# Mutating a minibinder against a pentapeptide repeat protein

The target was a pentapeptide repeat-containing protein from Roseobacteraceae.

Target sequence: MVTPHGAVSQEQGDPDQLRMLGQCKGCLFEEIDLSERRMTGIDVRETTFRNVDFTNAGLGISIFDNAVLENVSFNGADLSGASFSDAQLTNVTFEGADLRAAVFEGVRLVGTDLQAGILCNTQMPDDMMDNSDCN

Starting binder sequence: EEEEEEEEEEILEELEESEEYEEYEEFQEEFQEYLLRLLLKIADKFPDSVSKKDFHLILKILRKFAIELRKNPELLFELYKIFKKK

Co-folded model of the target and the binder:
């Protein structure tokens, strides 16, 4: 099946490369368990994550800009300072996630509740700051 | 024979760099986590010291620094040496 012009065919990502090199732009990760991994400051711009488990992962200051996330768990993850600018989040969970200083500018949310995470100095999809969970 | 010796030396350097890379990756992660946590602690304890706009600018710079650090192993190595000497 050949995709018409204007659709992007993403290359299958290598989870070990992501963990070791901290980057995979425009990649595809499907049905992968990355829970509890320390991946601070990774650059995964324009990457698709489908059915991926980031539960309790360390992802502070990571870049998910323009990423597509479907059925992804960030429950308990450290996403402090991470950026999701212009990403699309479908059925993504953030229960107990640390979203302090995270950026969700321009994000599209479907079946996804950011209020489940810890929100302090968090830039919301409408460019407003959310400080509901600051101490 | 000279070509074989160069190839063997290059292979040994790659192995040593691979082991040092993992150590440097751990250091990079710890250093960046430390800086992030320090910034968050300062924002919590001294809320008037850095405006929220400036705070997010600093975070944008830190995210960019993380990318550039991974692209520049010489810089990472110099930071590692400085940190380890303490």
């Amino acid at each position: 099946m050949v995709t018409p012009h204007g659709a992007v065919s993403q290359e299958q990502g290598d989870p070990d490369q992501l963990r070791m090199l901290g980057q995979c732009k425009g990649c595809l990760f499907e049905e992968i368990d990355l829970s509890e991994r320390r991946m601070t400051g990774i650059d995964v711009r324009e990457t698709t994550f489908r059915n991926v488990d980031f539960t309790n992962a360390g992802l502070g200051i990571s870049i998910f800009d323009n990423a597509v996330l479907e059925n992804v768990s960030f429950n308990g993850a450290d996403l402090s300072g991470a950026s999701f600018s212009d990403a699309q989040l479908t059925n993504v969970t953030f229960e107990g996630a640390d979203l302090r200083a995270a950026v969700f500018e321009g994000v599209r949310l479907v079946g996804t509740d950011l209020q489940a995470g810890i929100l302090c100095n968090t830039q919301m999809p409408d460019d407003m700051m959310d400080n509901s969970d600051c101490n | 024979e000279e070509e074989e010796e160069e190839e063997e030396e290059e292979i040994l350097e790659e192995l040593e760099e691979s082991e040092e890379y993992e150590e440097y990756e751990e250091f990079q992660e710890e250093f960046q986590e430390y800086l992030l946590r320090l910034l968050l602690k300062i924002a919590d304890k001294f809320p008037d010291s850095v405006s929220k706009k400036d705070f997010h600018l600093i975070l944008k710079i830190l995210r960019k620094f993380a990318i550039e650090l991974r692209k520049n192993p010489e810089l990472l190595f110099e930071l590692y040496k400085i940190f380890k000497k303490k």

None of these binders was made or tested, so every structure and binding effect described here is a prediction.

Design 1. The mutation R70→K replaced a binder arginine in helix 3 that lay against target G22 and hydrogen-bonded to the backbone of target T40 and G41. The predicted binding was essentially unchanged, and the parent sequence stayed. Lysine kept the bond to T40 and rested against G22 and G41, suggesting that another long, positive side chain could serve here.

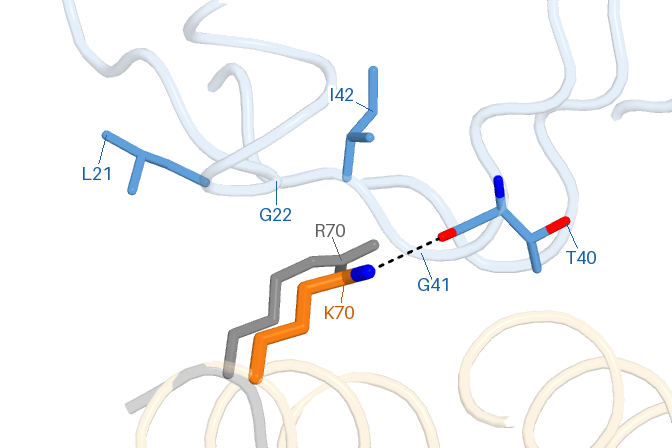
R70→K beside target G22, T40 and G41, with the old side chain gray, the new one orange and the target's residues blue. Dashes in these pictures mark polar contacts in a single prediction; the discussion ignores those that don't recur across predictions.

Design 2. E30→N changed a helix 2 residue that grazed target R38, while R70→N shortened the arginine that reached the target backbone. For predicted binding, the pair was detrimental and was dropped. No reliable pose emerged. Asparagine may have been too short at position 70, but the two effects could not be separated.

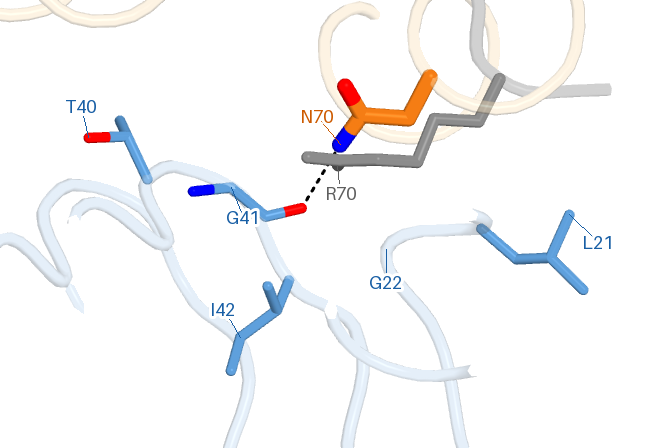
R70→N near target G22, T40 and G41.

Design 3. R70→T altered the same arginine, together with L40→S, whose leucine brushed target S80, R100 and A101. This was a predicted loss for binding and was discarded. The binder could not be placed with confidence. Lost reach at position 70 was plausible, as was lost nonpolar bulk at 40.

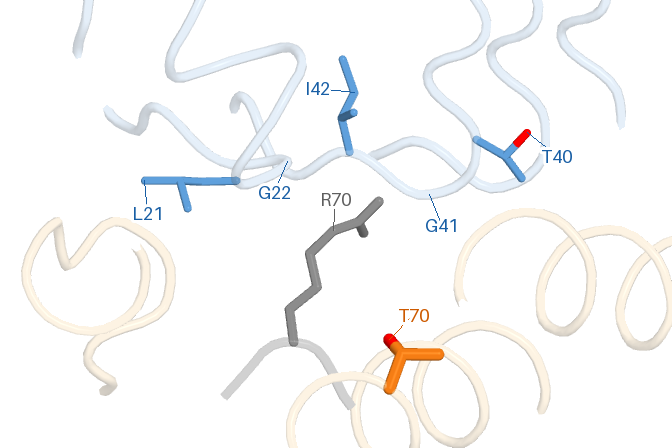
R70→T, laid onto the earlier design's pose, near target G22, T40 and G41.

Design 4. E16→L replaced a helix 1 glutamate with no lasting target contact, and E25→L a helix 2 glutamate that just reached target R19. Given both, the binder was expected to bind better, and it became the parent sequence. L25 settled against target R19 and M20, while L16 made no consistent contact. Binder E22 and E29 gained salt bridges to target R19, and E29 another to R38. Leucine plausibly suited the methionine and the arginine's hydrocarbon stem, though neither mutation was tried alone.

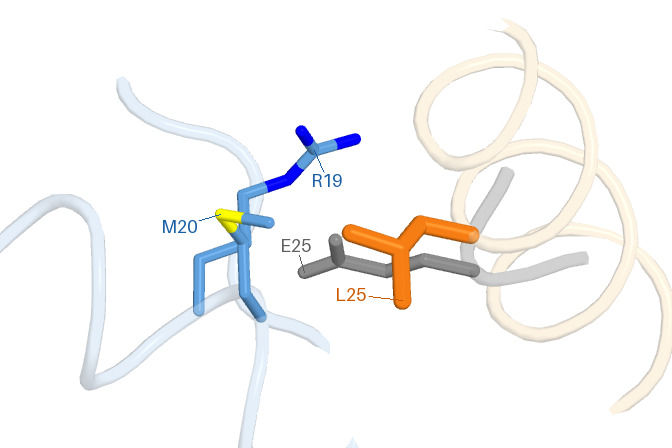
E25→L beside target R19 and M20.

Design 5. L39→H changed a helix 2 leucine that had no persistent contact with the target. As far as modelled binding went, it was beneficial and was carried forward. The histidine lay against target I61, and binder Q32 and L36 gained contacts with target T40, although some neighboring contacts were lost. The ring probably helped by covering more of the nonpolar isoleucine.

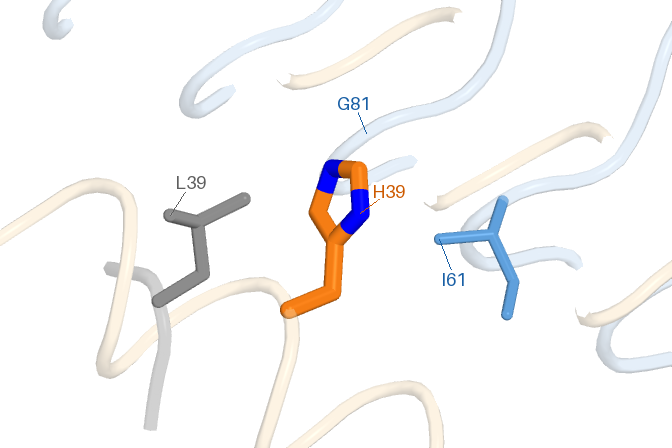
L39→H with target I61 and G81.

Design 6. Y21→E removed a tyrosine resting on target M20. H56→F replaced a helix 3 histidine that touched target Q123 and M129 and hydrogen-bonded to the backbone of N121. The pair was a computed gain for binding and entered the parent sequence. F56 gave up the hydrogen bond but fitted against target V103, N121, Q123 and M129, while E21 only skimmed M20. A nonpolar ring may have suited the valine and methionine better, but the credit could not be divided.

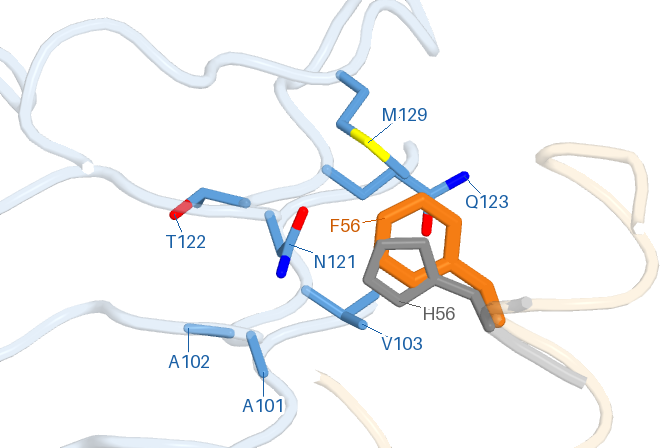
H56→F among target V103, N121, Q123 and M129.

Design 7. E33→I replaced a glutamate that formed a salt bridge with target R38 and touched T40. I67→A trimmed an isoleucine seated on target G41, I42, D43 and I63. The binder was predicted to bind far worse, so neither was kept. I33 retained only the T40 contact, and A67 scarcely reached the surface. Losing the charge pair, the close fit or both could have explained the drop.

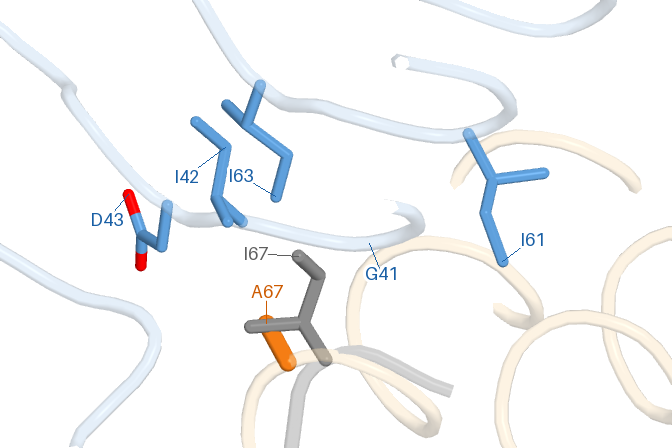
I67→A beside target G41, I42, D43 and I63.

Design 8. E29→W replaced the glutamate bridging target R19 and R38, and L40→E a leucine touching target S80. In the prediction, the pair was highly detrimental to binding and was rejected. W29 lay along target R38, M39 and T40 without either salt bridge. E40 hydrogen-bonded to S80 but sat near the negative target D78. Lost attraction and new repulsion may both have contributed.

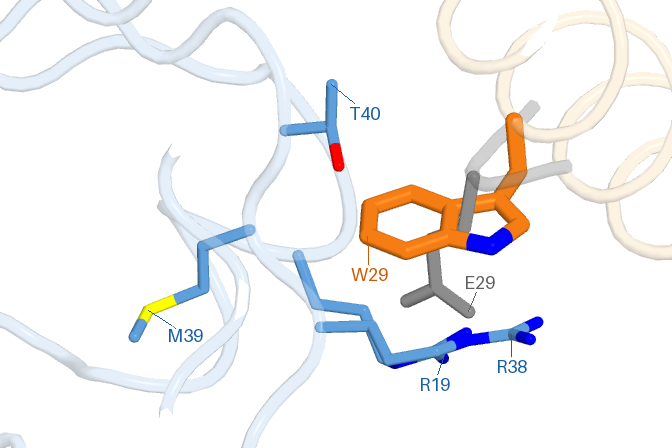
E29→W near target R19, R38, M39 and T40.

Design 9. L25→I altered the leucine on target R19 and M20, and L36→Q the leucine on target T40, G60, I61 and S80. This was a modelled loss for binding, and the parent sequence stood. I25 no longer reached M20. Q36 kept most of its neighbors and hydrogen-bonded to target D78 and S80. Those bonds apparently did not repay the loss of nonpolar contact at one or both positions.

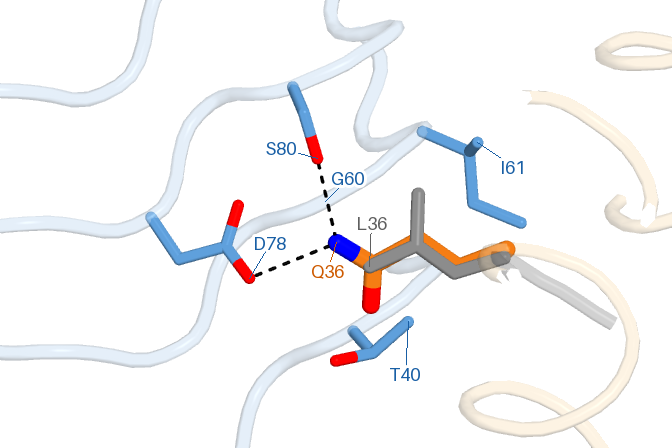
L36→Q among target T40, G60, I61, D78 and S80.

Design 10. K71→S shortened a lysine that touched target Q23, formed a salt bridge with D43 and lay near the positive R45. The binder was expected to bind no differently, so the lysine stayed. Serine made only glancing contact with target L21, G22 and Q23. The lysine's attraction and repulsion may have roughly cancelled.

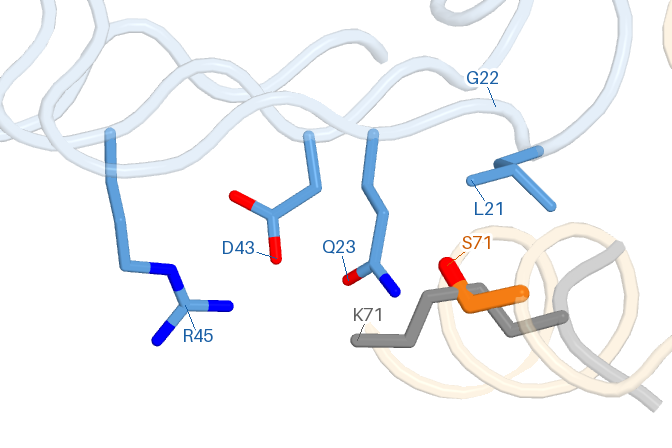
K71→S near target G22, Q23, D43 and R45.

Design 11. Q32→S changed a helix 2 glutamine resting against target T40. For computed binding it was neutral, and it was not adopted. Serine still touched T40. Binder E29 traded both salt bridges for contact with target M39 and a hydrogen bond to the T40 backbone, while binder E26 paired with target R38. The polar contacts here seemed able to rearrange at little cost.

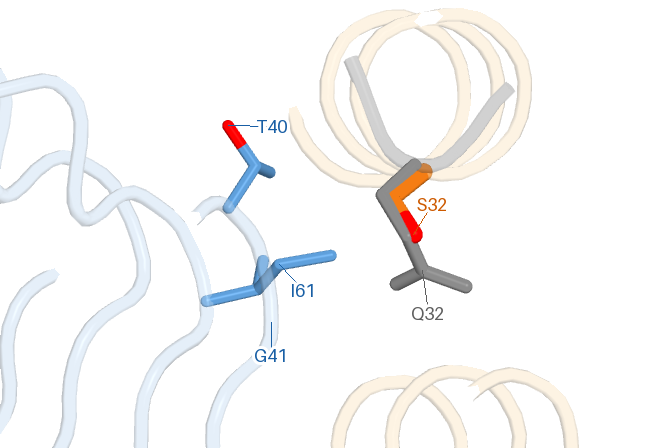
Q32→S beside target T40, G41 and I61.

Design 12. E22→Y removed a salt-bridge partner of target R19. R70→K again replaced the arginine, which now touched target G22 and bonded to the backbone of R19 and T40. Together they were a large predicted loss for binding and were discarded. Y22 found no stable contact, K70 bonded to the backbone of target T40 and G41, and binder E29 lost its salt bridges. Design 1 pointed suspicion toward E22→Y, but lysine had been tolerated in a different parent sequence.

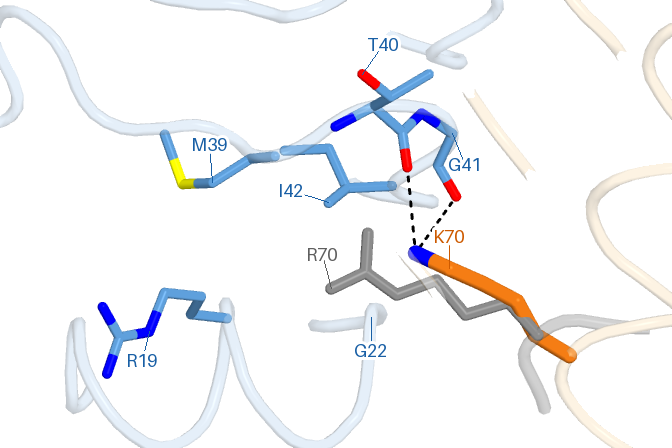
R70→K near target R19, G22, T40 and G41.

Design 13. E29→G removed the side chain that paired with target R19 and R38. With this mutation alone, the binder was predicted to bind far worse, and E29 was retained. Glycine made no lasting contact, and binder L25 lost touch with R19. Since design 11 had tolerated losing these salt bridges, the likelier cause was losing all contact from this position, perhaps along with glycine's tendency to loosen a helix.

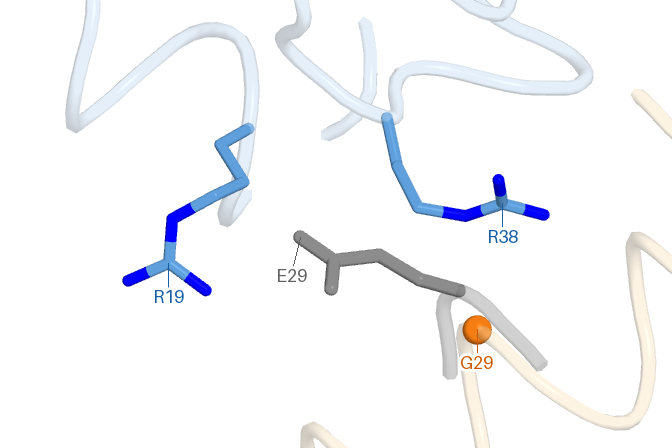
E29→G near target R19 and R38.

Design 14. R70→I put a branched, nonpolar residue in place of the arginine bonded to the backbone of target R19 and T40. It was strongly detrimental to modelled binding and was dropped. Isoleucine touched only target G41, and binder F56 and I67 lost contact with target V103 and I42, respectively. Together with the lysine, asparagine and threonine variants, this suggested a need for both length and a hydrogen-bond donor.

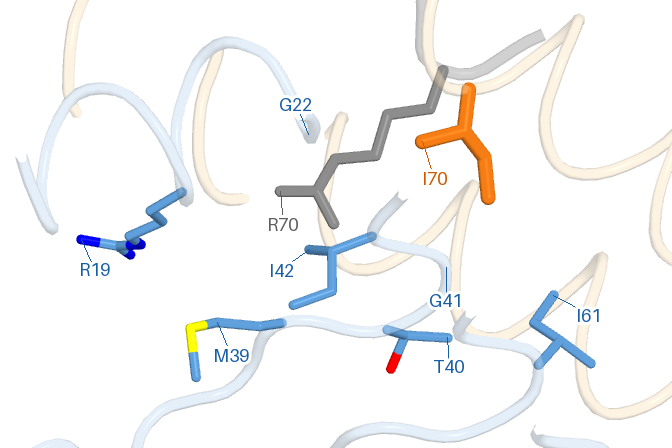
R70→I near target R19, G22, T40 and G41.

Design 15. F56→W enlarged the ring lying on target V103, N121, Q123 and M129. The change was predicted to be binding-neutral, and phenylalanine stayed. Tryptophan kept those contacts and added target T122. The site seemed to have room for a larger ring without rewarding it.

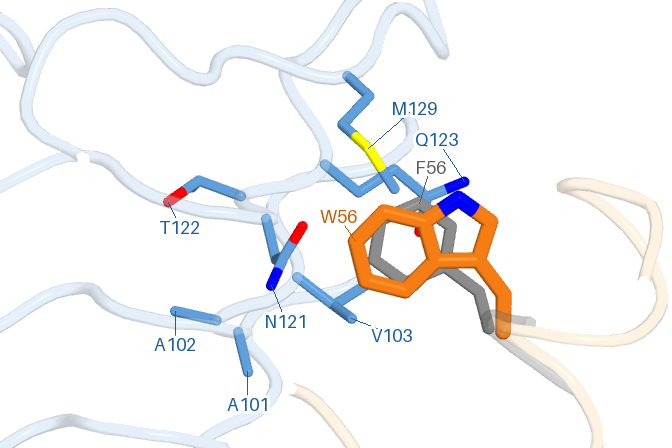
F56→W among target V103, N121, T122, Q123 and M129.

Design 16. L12→A shortened a helix 1 leucine with no regular target contact, and L35→F enlarged one that grazed target I61. The binder was expected to bind worse, so both were left out. A12 stayed clear of the target, F35 still only grazed I61, and binder K71 came near the positive target K25. These small shifts did not clearly explain the result.

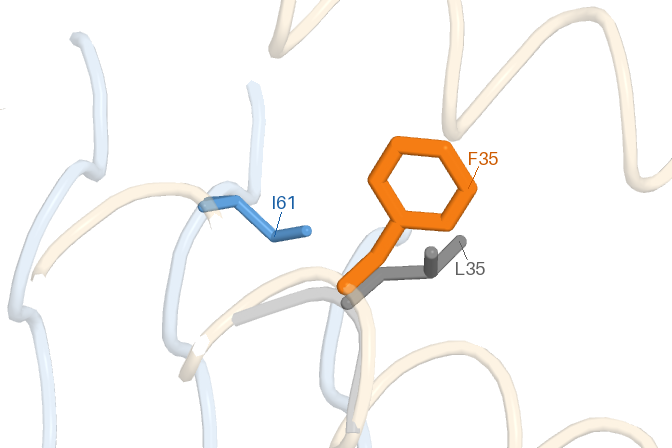
L35→F beside target I61.

Design 17. I67→Y replaced the isoleucine fitted against target G41, I42, D43 and I63. For predicted binding it was severely detrimental, and it was rejected. Tyrosine hydrogen-bonded to target K25 and touched D43 but left the other three residues, and binder K71 lost its contacts. Taken with the alanine in design 7, this suggested that the site preferred a medium-sized aliphatic side chain.

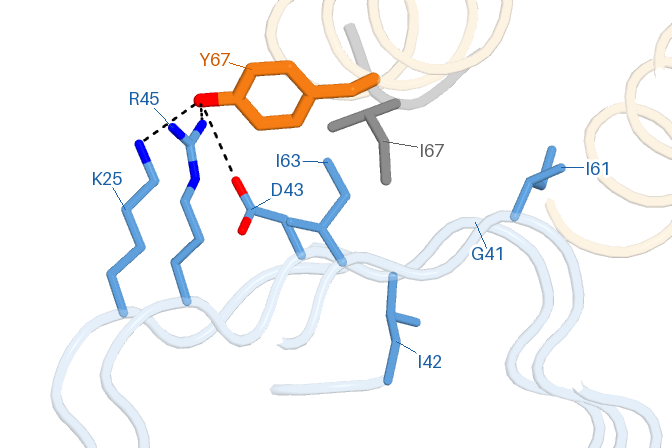
I67→Y near target K25, G41, I42, D43 and I63.

The best sequence overall was design 6, carrying E16→L, Y21→E, E25→L, L39→H and H56→F. It was predicted to bind far better than the start, with a confidently modelled interface in which L16 also touched target M20.

Final binder sequence: EEEEEEEEEEILEELLESEEEEEYLEFQEEFQEYLLRLHLKIADKFPDSVSKKDFFLILKILRKFAIELRKNPELLFELYKIFKKK

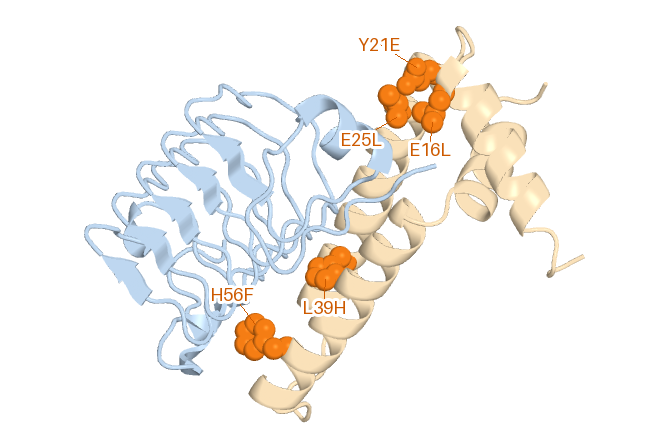
The whole final complex, with the target pale blue, the binder pale orange and the side chains that differ from the start as orange spheres.

Binder helices 2 and 3 carried the interface. On helix 2, the predictions favored glutamate at 29, and less certainly at 22 and 33, facing target R19 and R38. They favored histidine at 39 against target I61 and, judging from paired mutations, leucines at 25 against target M20 and at 36 against T40 and I61.

On helix 3, they favored phenylalanine or tryptophan at 56 over target V103 and M129, isoleucine at 67 against target I42 and I63, and a long hydrogen-bond donor at 70, most dependably arginine, reaching the backbone around target T40. Binder positions 32 and 71 tolerated serine. The predictions argued against glycine at 29, a bulky ring at 67 and a short or nonpolar residue at 70, and more tentatively against alanine at 67 or an acid at 40, near target D78.